The starting design is an 81-residue minibinder set against a thioesterase from Pseudomonadota.

Target sequence: MGDKYPLVECNRSWLYQCTLLDSAVGCAIQTQLPKGKGYTTLEIKVNMMRPLTQELPVIRAEGRTLHVGRQTAVAEGKIIGVDGKVYAHATTTCLIFDI

Starting design: MKLSKEKLDKLKKLASELKGDPRKALELARELNKIYEPFDEVIIEQYLPNKKMILRMINKDYEITFIIDKDGNVTIKEEKL

Here is the predicted structure of the unmutated complex.
Amino acid sequence: MGDKYPLVECNRSWLYQCTLLDSAVGCAIQTQLPKGKGYTTLEIKVNMMRPLTQELPVIRAEGRTLHVGRQTAVAEGKIIGVDGKVYAHATTTCLIFDI
Amino acid sequence: MKLSKEKLDKLKKLASELKGDPRKALELARELNKIYEPFDEVIIEQYLPNKKMILRMINKDYEITFIIDKDGNVTIKEEKL
């Protein structure tokens, strides 16, 4: 019964998933910047691969850096369920600047 | 964790706001960057049955965990890996 109504949860979950992914990858990048540096997102691409269902008790967003250079940073994010499946994947490119 | 009470309270306040706005994690990360070596992985977990949120920041040496319960109370743990 619950898995027959993914649209209601998907609409809210979609936005929430993007927010979690953006936060996770941004945090990873932010902690790796030298003092006096900030970042702004140039792009983020999110692939929604599987709908979140109410059967999943935990929504997990993982973010990690792939590259942190002098002017650019790249990071990868994933929404992973307790079943080990990837529900969404993201990549982001960020610009690094002096604050 | 080797933080002053003032800094610990600031971290807890920022973490408590994550449930309403996950983007507050960025402000929390900036404060941690002043104190800790860089983290290369960040994990945000939302527990749906008990409405708990966990934020984990991980590098090769240690993991810092923020546990935000349903009422907004924050527990901070540091664990060597």

All structures and binding effects here are computed, and would need experiments to confirm them.

The binder's first strand pairs with the edge of the target's sheet: binder D40, V42, I44, Q46 and the adjoining loop residue L48 make backbone hydrogen bonds to target T65, G63, A61, I59 and P57, respectively. The binder's second helix lies along the target helix spanning Y16 to Q32. This design is the first baseline, and each new design is built from and compared with the current baseline.

Is V42->K + Y47->H predicted to be harmful or helpful?

Result: Very harmful, apparently. Binder V42 nestles against target A24, C27 and A28, and binder Y47 rests on target V58. The variant cannot be placed reliably on the target. Burying a charged lysine among small nonpolar residues is a likely cause, though the histidine may contribute.

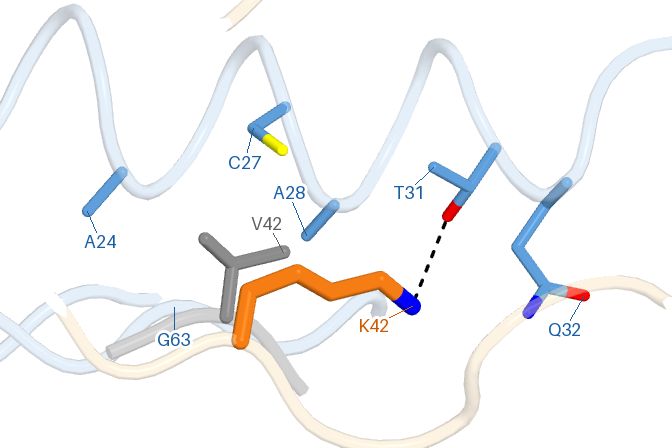
V42->K is shown with target A24, C27, A28, T31, Q32 and G63, with the old side chain gray, the new one orange and target residues blue. In every panel, a dashed line is a polar contact in that particular model; the text goes by what most predictions agree on, which may be fewer bonds.

Is the E27->A design predicted to bind the target more strongly?

Result: No, it appears comparable. At this position in the binder's second helix, neither glutamate nor alanine keeps hold of the target, so there is presumably little to gain or lose. The baseline stays.

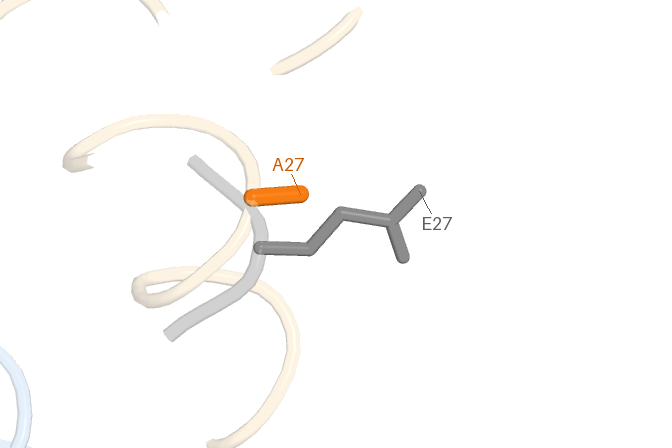
E27->A is shown, with no target residue near enough to draw.

Does I44->K leave predicted binding intact?

Result: No, it impairs it severely. Binder I44 sits against target S23 and A24 while its backbone pairs with target A61. With lysine, no dependable arrangement emerges. The side chain points from the paired strand toward the target helix, where a charge probably finds too little water.

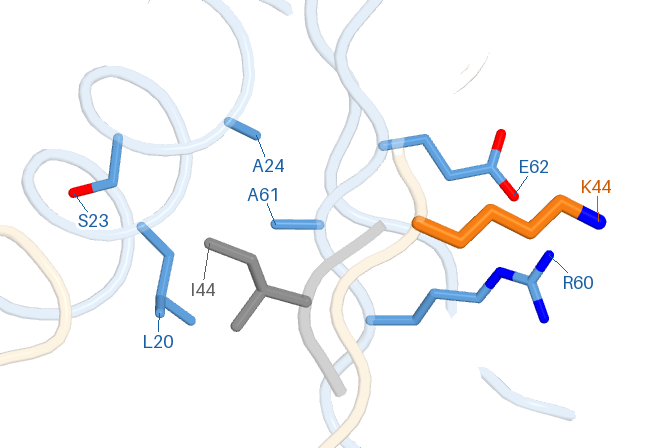
I44->K, laid onto the earlier design's pose, is shown with target L20, S23, A24 and R60 to E62.

What is the predicted binding outcome of A25->I + L26->E + F39->L + I44->T?

Result: Greatly impaired binding. In the baseline, binder A25 grazes target C27, binder L26 meets target G26, C27 and Y39, and binder F39 leans on target T31. The variant has no clear placement. Making binder L26 charged and I44 polar plausibly spoils the nonpolar contact, but no substitution is tested separately.

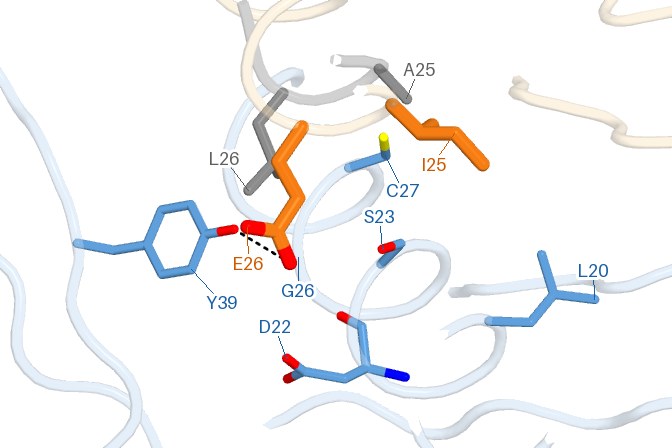
L26->E and A25->I are shown with target L20, D22, S23, G26, C27 and Y39.

Suppose A25->W + R30->T + I43->V + Q46->W were present. Would this be a poorer binder?

Result: Yes, a much poorer one is predicted. Binder R30 normally lies against target Q30, binder I43 against target R60 and E62, and binder Q46 hydrogen-bonds to target Y16. The new complex is too uncertain to read. The tryptophans may crowd the interface, while the shorter side chains may give up contact.

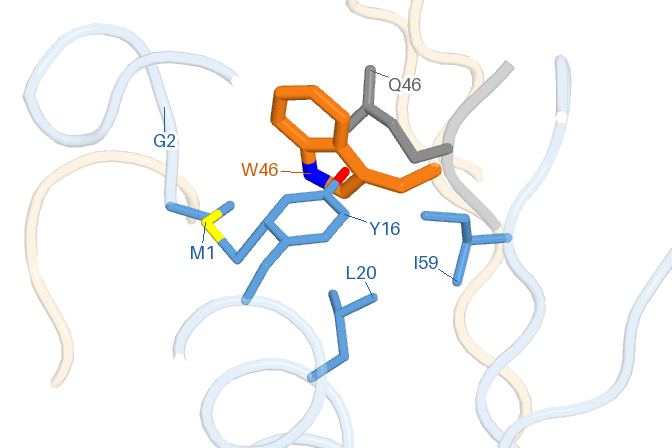
Q46->W is shown with target M1, G2, Y16, L20 and I59.

Before L8->K + P38->K + F39->Y + E45->D goes on an order sheet, is it expected to hurt binding?

Result: No, it is predicted to help. Binder K38 hydrogen-bonds to the backbone of target Q32, a residue the proline only rested against. Lysine suits the end of a helix, where carbonyl oxygens are exposed. Binder Y39 keeps phenylalanine's contacts, and D45 keeps the salt bridge to target R60 while letting go of target V58. Binder position 8 stays off the interface.

Elsewhere, binder N50 gains a backbone hydrogen bond to target N11, while binder L48 and P49 lose touch with target I59 and P57, respectively. The credit cannot be divided, and all four substitutions enter the baseline.

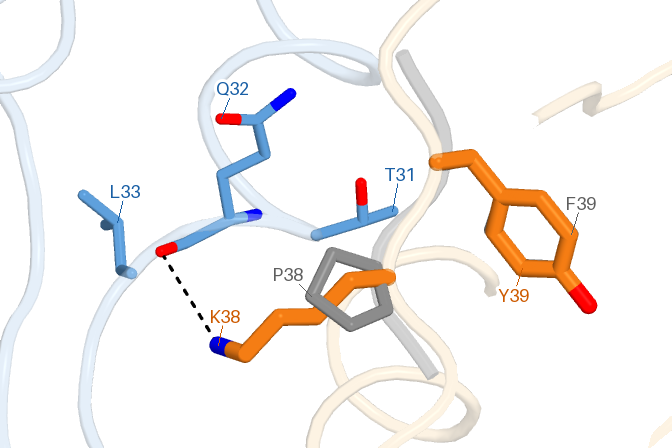
F39->Y and P38->K are shown with target T31, Q32 and L33.

Is Q46->H predicted to be harmful or helpful?

Result: Harmful, apparently. Histidine keeps both the hydrogen bond to target Y16 and the backbone pairing with target I59, so local contacts do not explain the drop. The stiffer ring may nudge the binder, since the newly gained hydrogen bonds of binder K38 and N50 vanish and the earlier L48 and P49 contacts return.

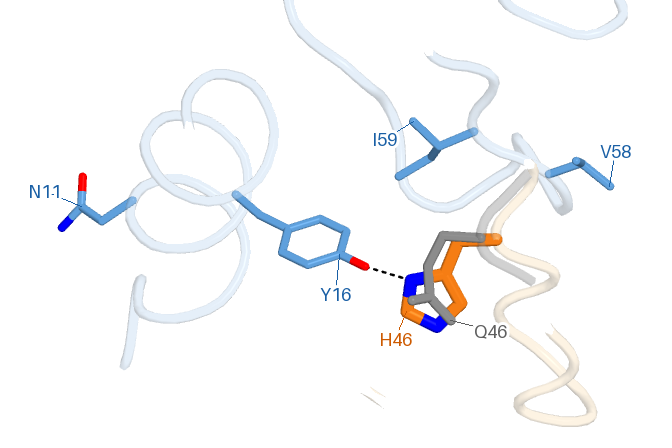
Q46->H is shown with target N11, Y16, V58 and I59.

Is the K38->D + I44->W design predicted to bind more strongly?

Result: No, it appears to bind more weakly. Aspartate cannot donate lysine's hydrogen bond to target Q32. Binder W44 leaves isoleucine's site to contact target C27, A28 and T31, and pairs with target G63 instead of A61. That is roughly where binder V42 sat, suggesting that the bulky ring forces the strand out of register.

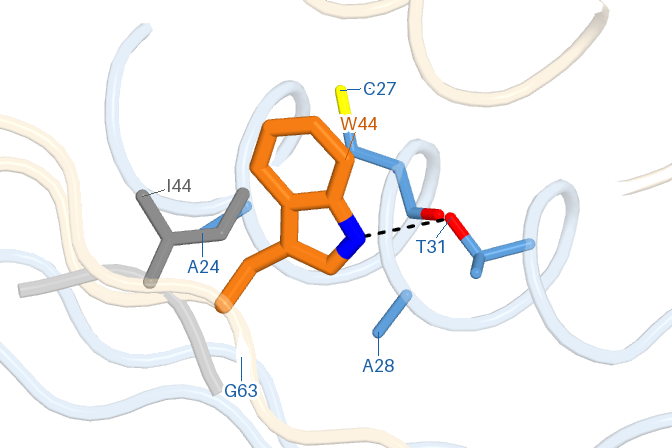
I44->W, with the old binder laid onto the new pose, is shown with target A24, C27, A28, T31 and G63.

Does R30->Q + D45->Y + P49->N + M53->F leave predicted binding intact?

Result: No, it impairs it. Binder Y45 covers target V58 and R60 but cannot form the salt bridge, F53 loses methionine's faint contact with target Y16, and binder L26 slips off target G26 and C27. New hydrogen bonds, from binder Q30 to target Q30 and binder N49 to target R12, seem not to repay these losses.

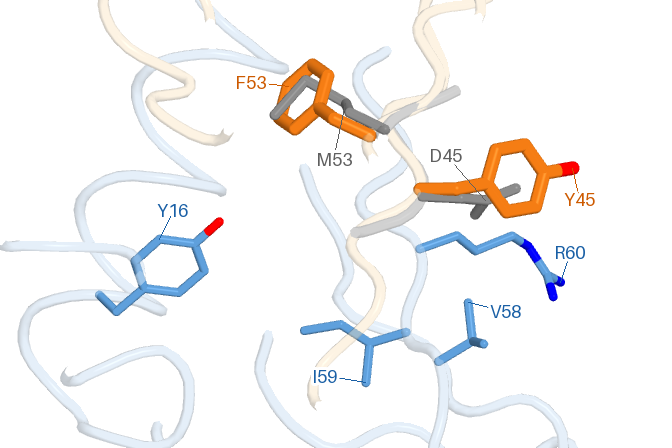
D45->Y and M53->F are shown with target Y16, V58, I59 and R60.

What is the predicted binding outcome of M53->S?

Result: Impaired binding. M53, on the binder's second strand, only brushes target Y16, and serine makes no lasting contact. Yet binder K38 and N50 lose their hydrogen bonds to the target, and L48 stops resting on target P57. Methionine may support the binder's own fold and so position its interface.

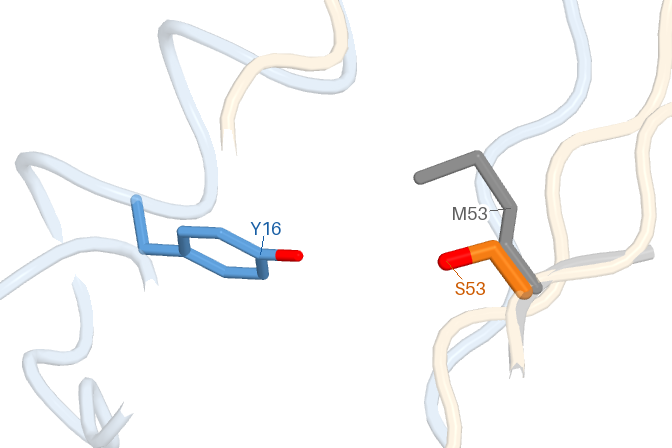
M53->S is shown with target Y16.

Suppose G20->L + N33->E + L48->F + N50->E were present. Would this be a poorer binder?

Result: Yes, a far poorer one is predicted. Binder N33 hydrogen-bonds to the backbone of target T31 and L33, whereas glutamate, lacking an amide donor, turns to target Q30. Binder E50 loses the bond to target N11, and K38 its bond to target Q32. These losses probably outweigh the added reach of binder F48 to target Y16 and I59. Binder L20 merely skims target V8.

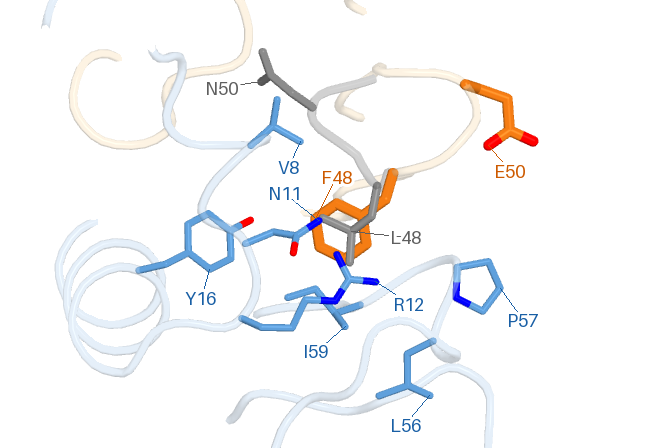
L48->F and N50->E are shown with target V8, N11, R12, Y16, L56, P57 and I59.

Before Y36->G is ordered, is it expected to hurt binding?

Result: No, it is predicted to help. This binder loop tyrosine scarcely reaches target K35, and glycine has no stable contact, so contacts do not explain the gain. Glycine's flexibility may ease the turn between binder N33 and K38. This design becomes the baseline.

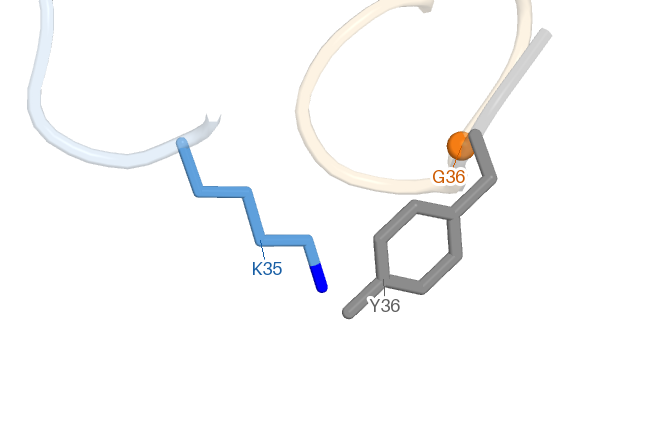
Y36->G is shown with target K35.

Is P22->S + Y62->T predicted to be harmful or helpful?

Result: Helpful, apparently. At the start of the binder's second helix, serine gives up proline's contact with target Y16, T19 and L20, but adds a side-chain hydrogen bond to target S23 alongside the backbone one. Binder position 62 is off the interface either way. The new bond is a plausible cause, though an indirect effect of T62 is possible. The gain comes despite binder N50 losing its bond to target N11, and both substitutions join the baseline.

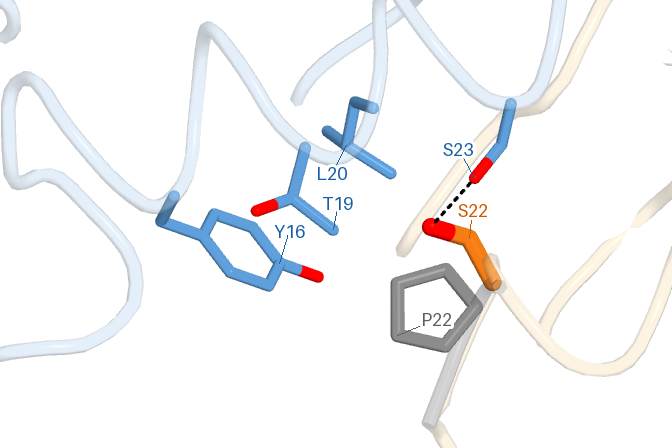
P22->S is shown with target Y16, T19, L20 and S23.

Is the R30->E + I44->L + D45->E + L48->Y design predicted to bind more strongly?

Result: No, it appears to bind more weakly. Binder E30 loses arginine's hydrogen bond to target Q30, and binder L26 parts from target Y39. Binder L44 and E45 keep their predecessors' contacts, while Y48 adds a bond to the backbone of target N11. The lost contacts or leucine's different shape could be responsible.

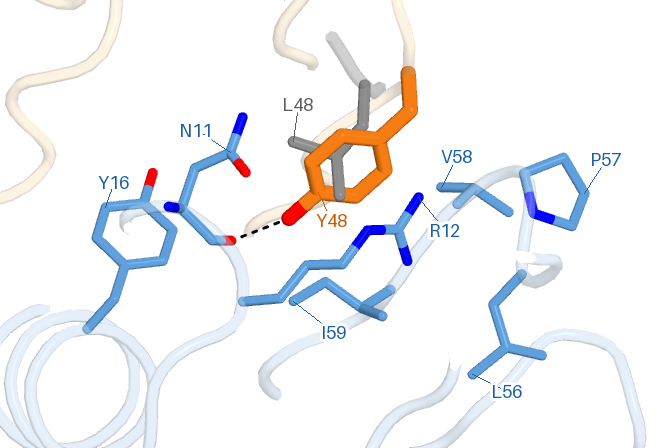
L48->Y is shown with target N11, R12, Y16 and L56 to I59.

Does I44->M leave predicted binding intact?

Result: No, it impairs it. Methionine still meets target S23 and A24 and pairs with target A61, though binder N33 loses a bond to the backbone of target Q30. Isoleucine branches close to the backbone and favors strands, so it may hold this site more firmly than a flexible chain of similar size.

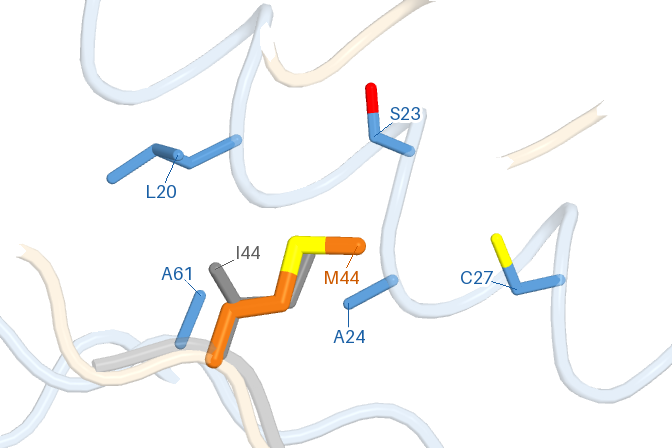
I44->M is shown with target L20, S23, A24, C27 and A61.

What is the predicted binding outcome of Y39->T + I44->M?

Result: Greatly impaired binding. Binder M44 again keeps isoleucine's contacts. Binder T39 retains the backbone bonds to target T31 and Q32 and even adds a side-chain bond to T31. Since I44->M alone costs less, Y39->T appears to deepen the loss. The contacts do not show why, but the aromatic ring may brace the loop.

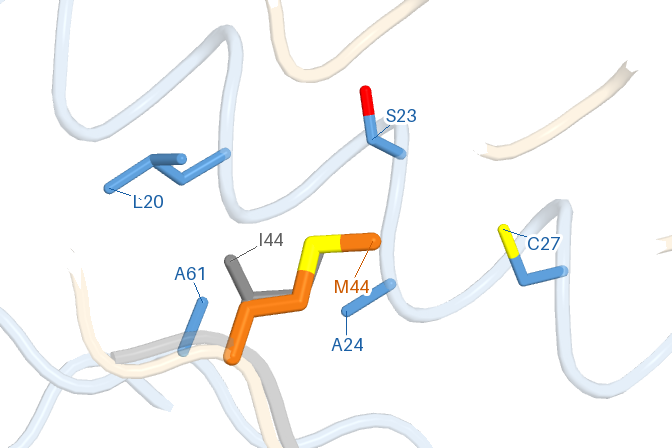
I44->M in this design is shown with target L20, S23, A24, C27 and A61.

Suppose R23->D + E37->D were present. Would this be a poorer binder?

Result: Yes, a poorer one is predicted. Binder R23 lies against target T19 and bonds through its backbone to target S23. Aspartate does neither, and binder S22 also loses its bonds to target S23. Binder position 37 only grazes target T31 in both designs, so release of the helix tip is the likelier cause.

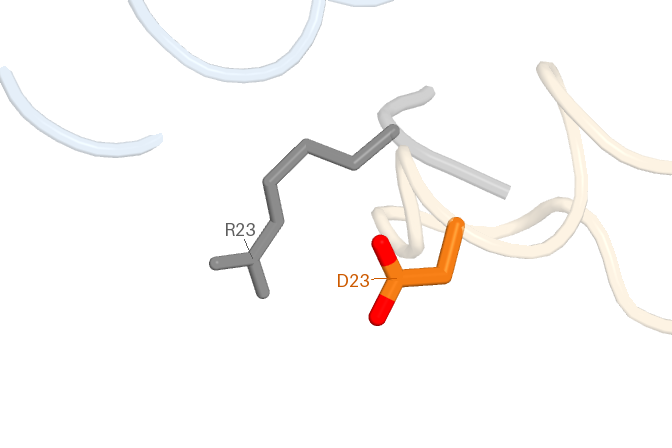
R23->D is shown with the old binder laid onto the new pose and no target residue near enough to draw.

Before R23->M + N33->F + K38->A + M57->F is ordered, is it expected to hurt binding?

Result: Yes, predicted binding suffers badly. Binder F33 and A38 still touch the end of the target helix, but cannot make the hydrogen bonds that asparagine and lysine offered to the backbone of target Q30 through L33. Binder F57 meets target T31 instead of C27, while binder M23 keeps arginine's contacts. Covering backbone oxygens without supplying donors may be costly, although these effects are not separated.

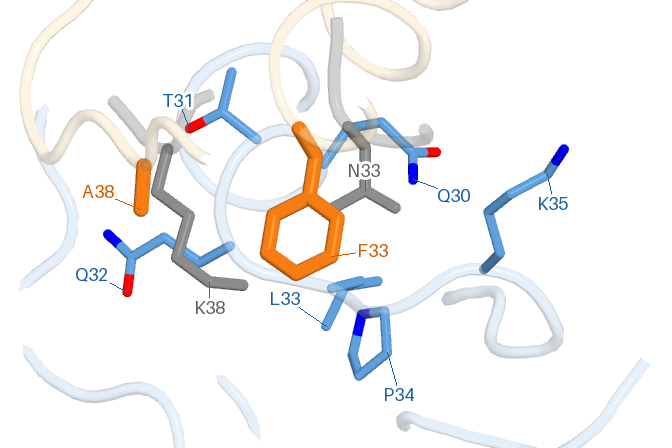
N33->F and K38->A are shown with target Q30 through K35.

The best design overall carries L8->K + P22->S + Y36->G + P38->K + F39->Y + E45->D + Y62->T, and is predicted to bind far better than the start.

Final design: MKLSKEKKDKLKKLASELKGDSRKALELARELNKIGEKYDEVIIDQYLPNKKMILRMINKDTEITFIIDKDGNVTIKEEKL

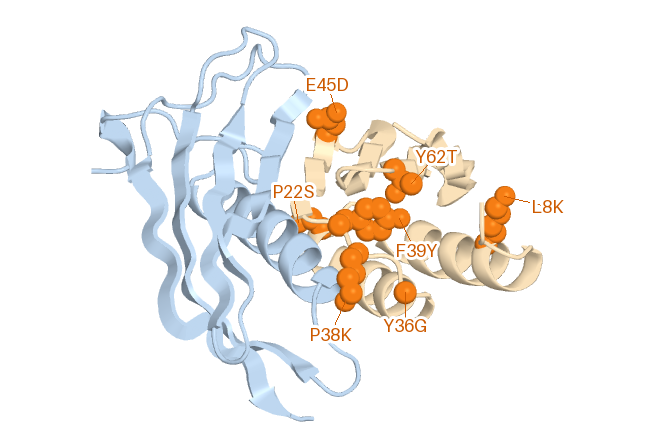
The final complex is shown with the target pale blue, the binder pale orange and side chains that differ from the start as orange spheres.

The predictions favor a binder that extends the target's sheet through binder positions 40 to 48, with compact, branched, nonpolar V42 and I44 facing the target helix. They favor an acid at binder 45 for target R60, and glutamine over histidine at binder 46. Binder L26, A29 and M57 supply nonpolar cover around target C27.

Around that core, they favor hydrogen-bond donors: binder S22 and R23 at target S23, and binder R30, N33 and K38 at the end of the target helix. Glycine at binder 36, an aromatic ring at 39 and methionine at 53 are also preferred, perhaps for shaping the binder itself.

The clearest thing to avoid is a charged or flexible replacement for binder I44. Designs with several substitutions also argue, less directly, against bulk at binder 44, charge at 26 or 42, an acid at 23, and removing the donors at 33 and 38.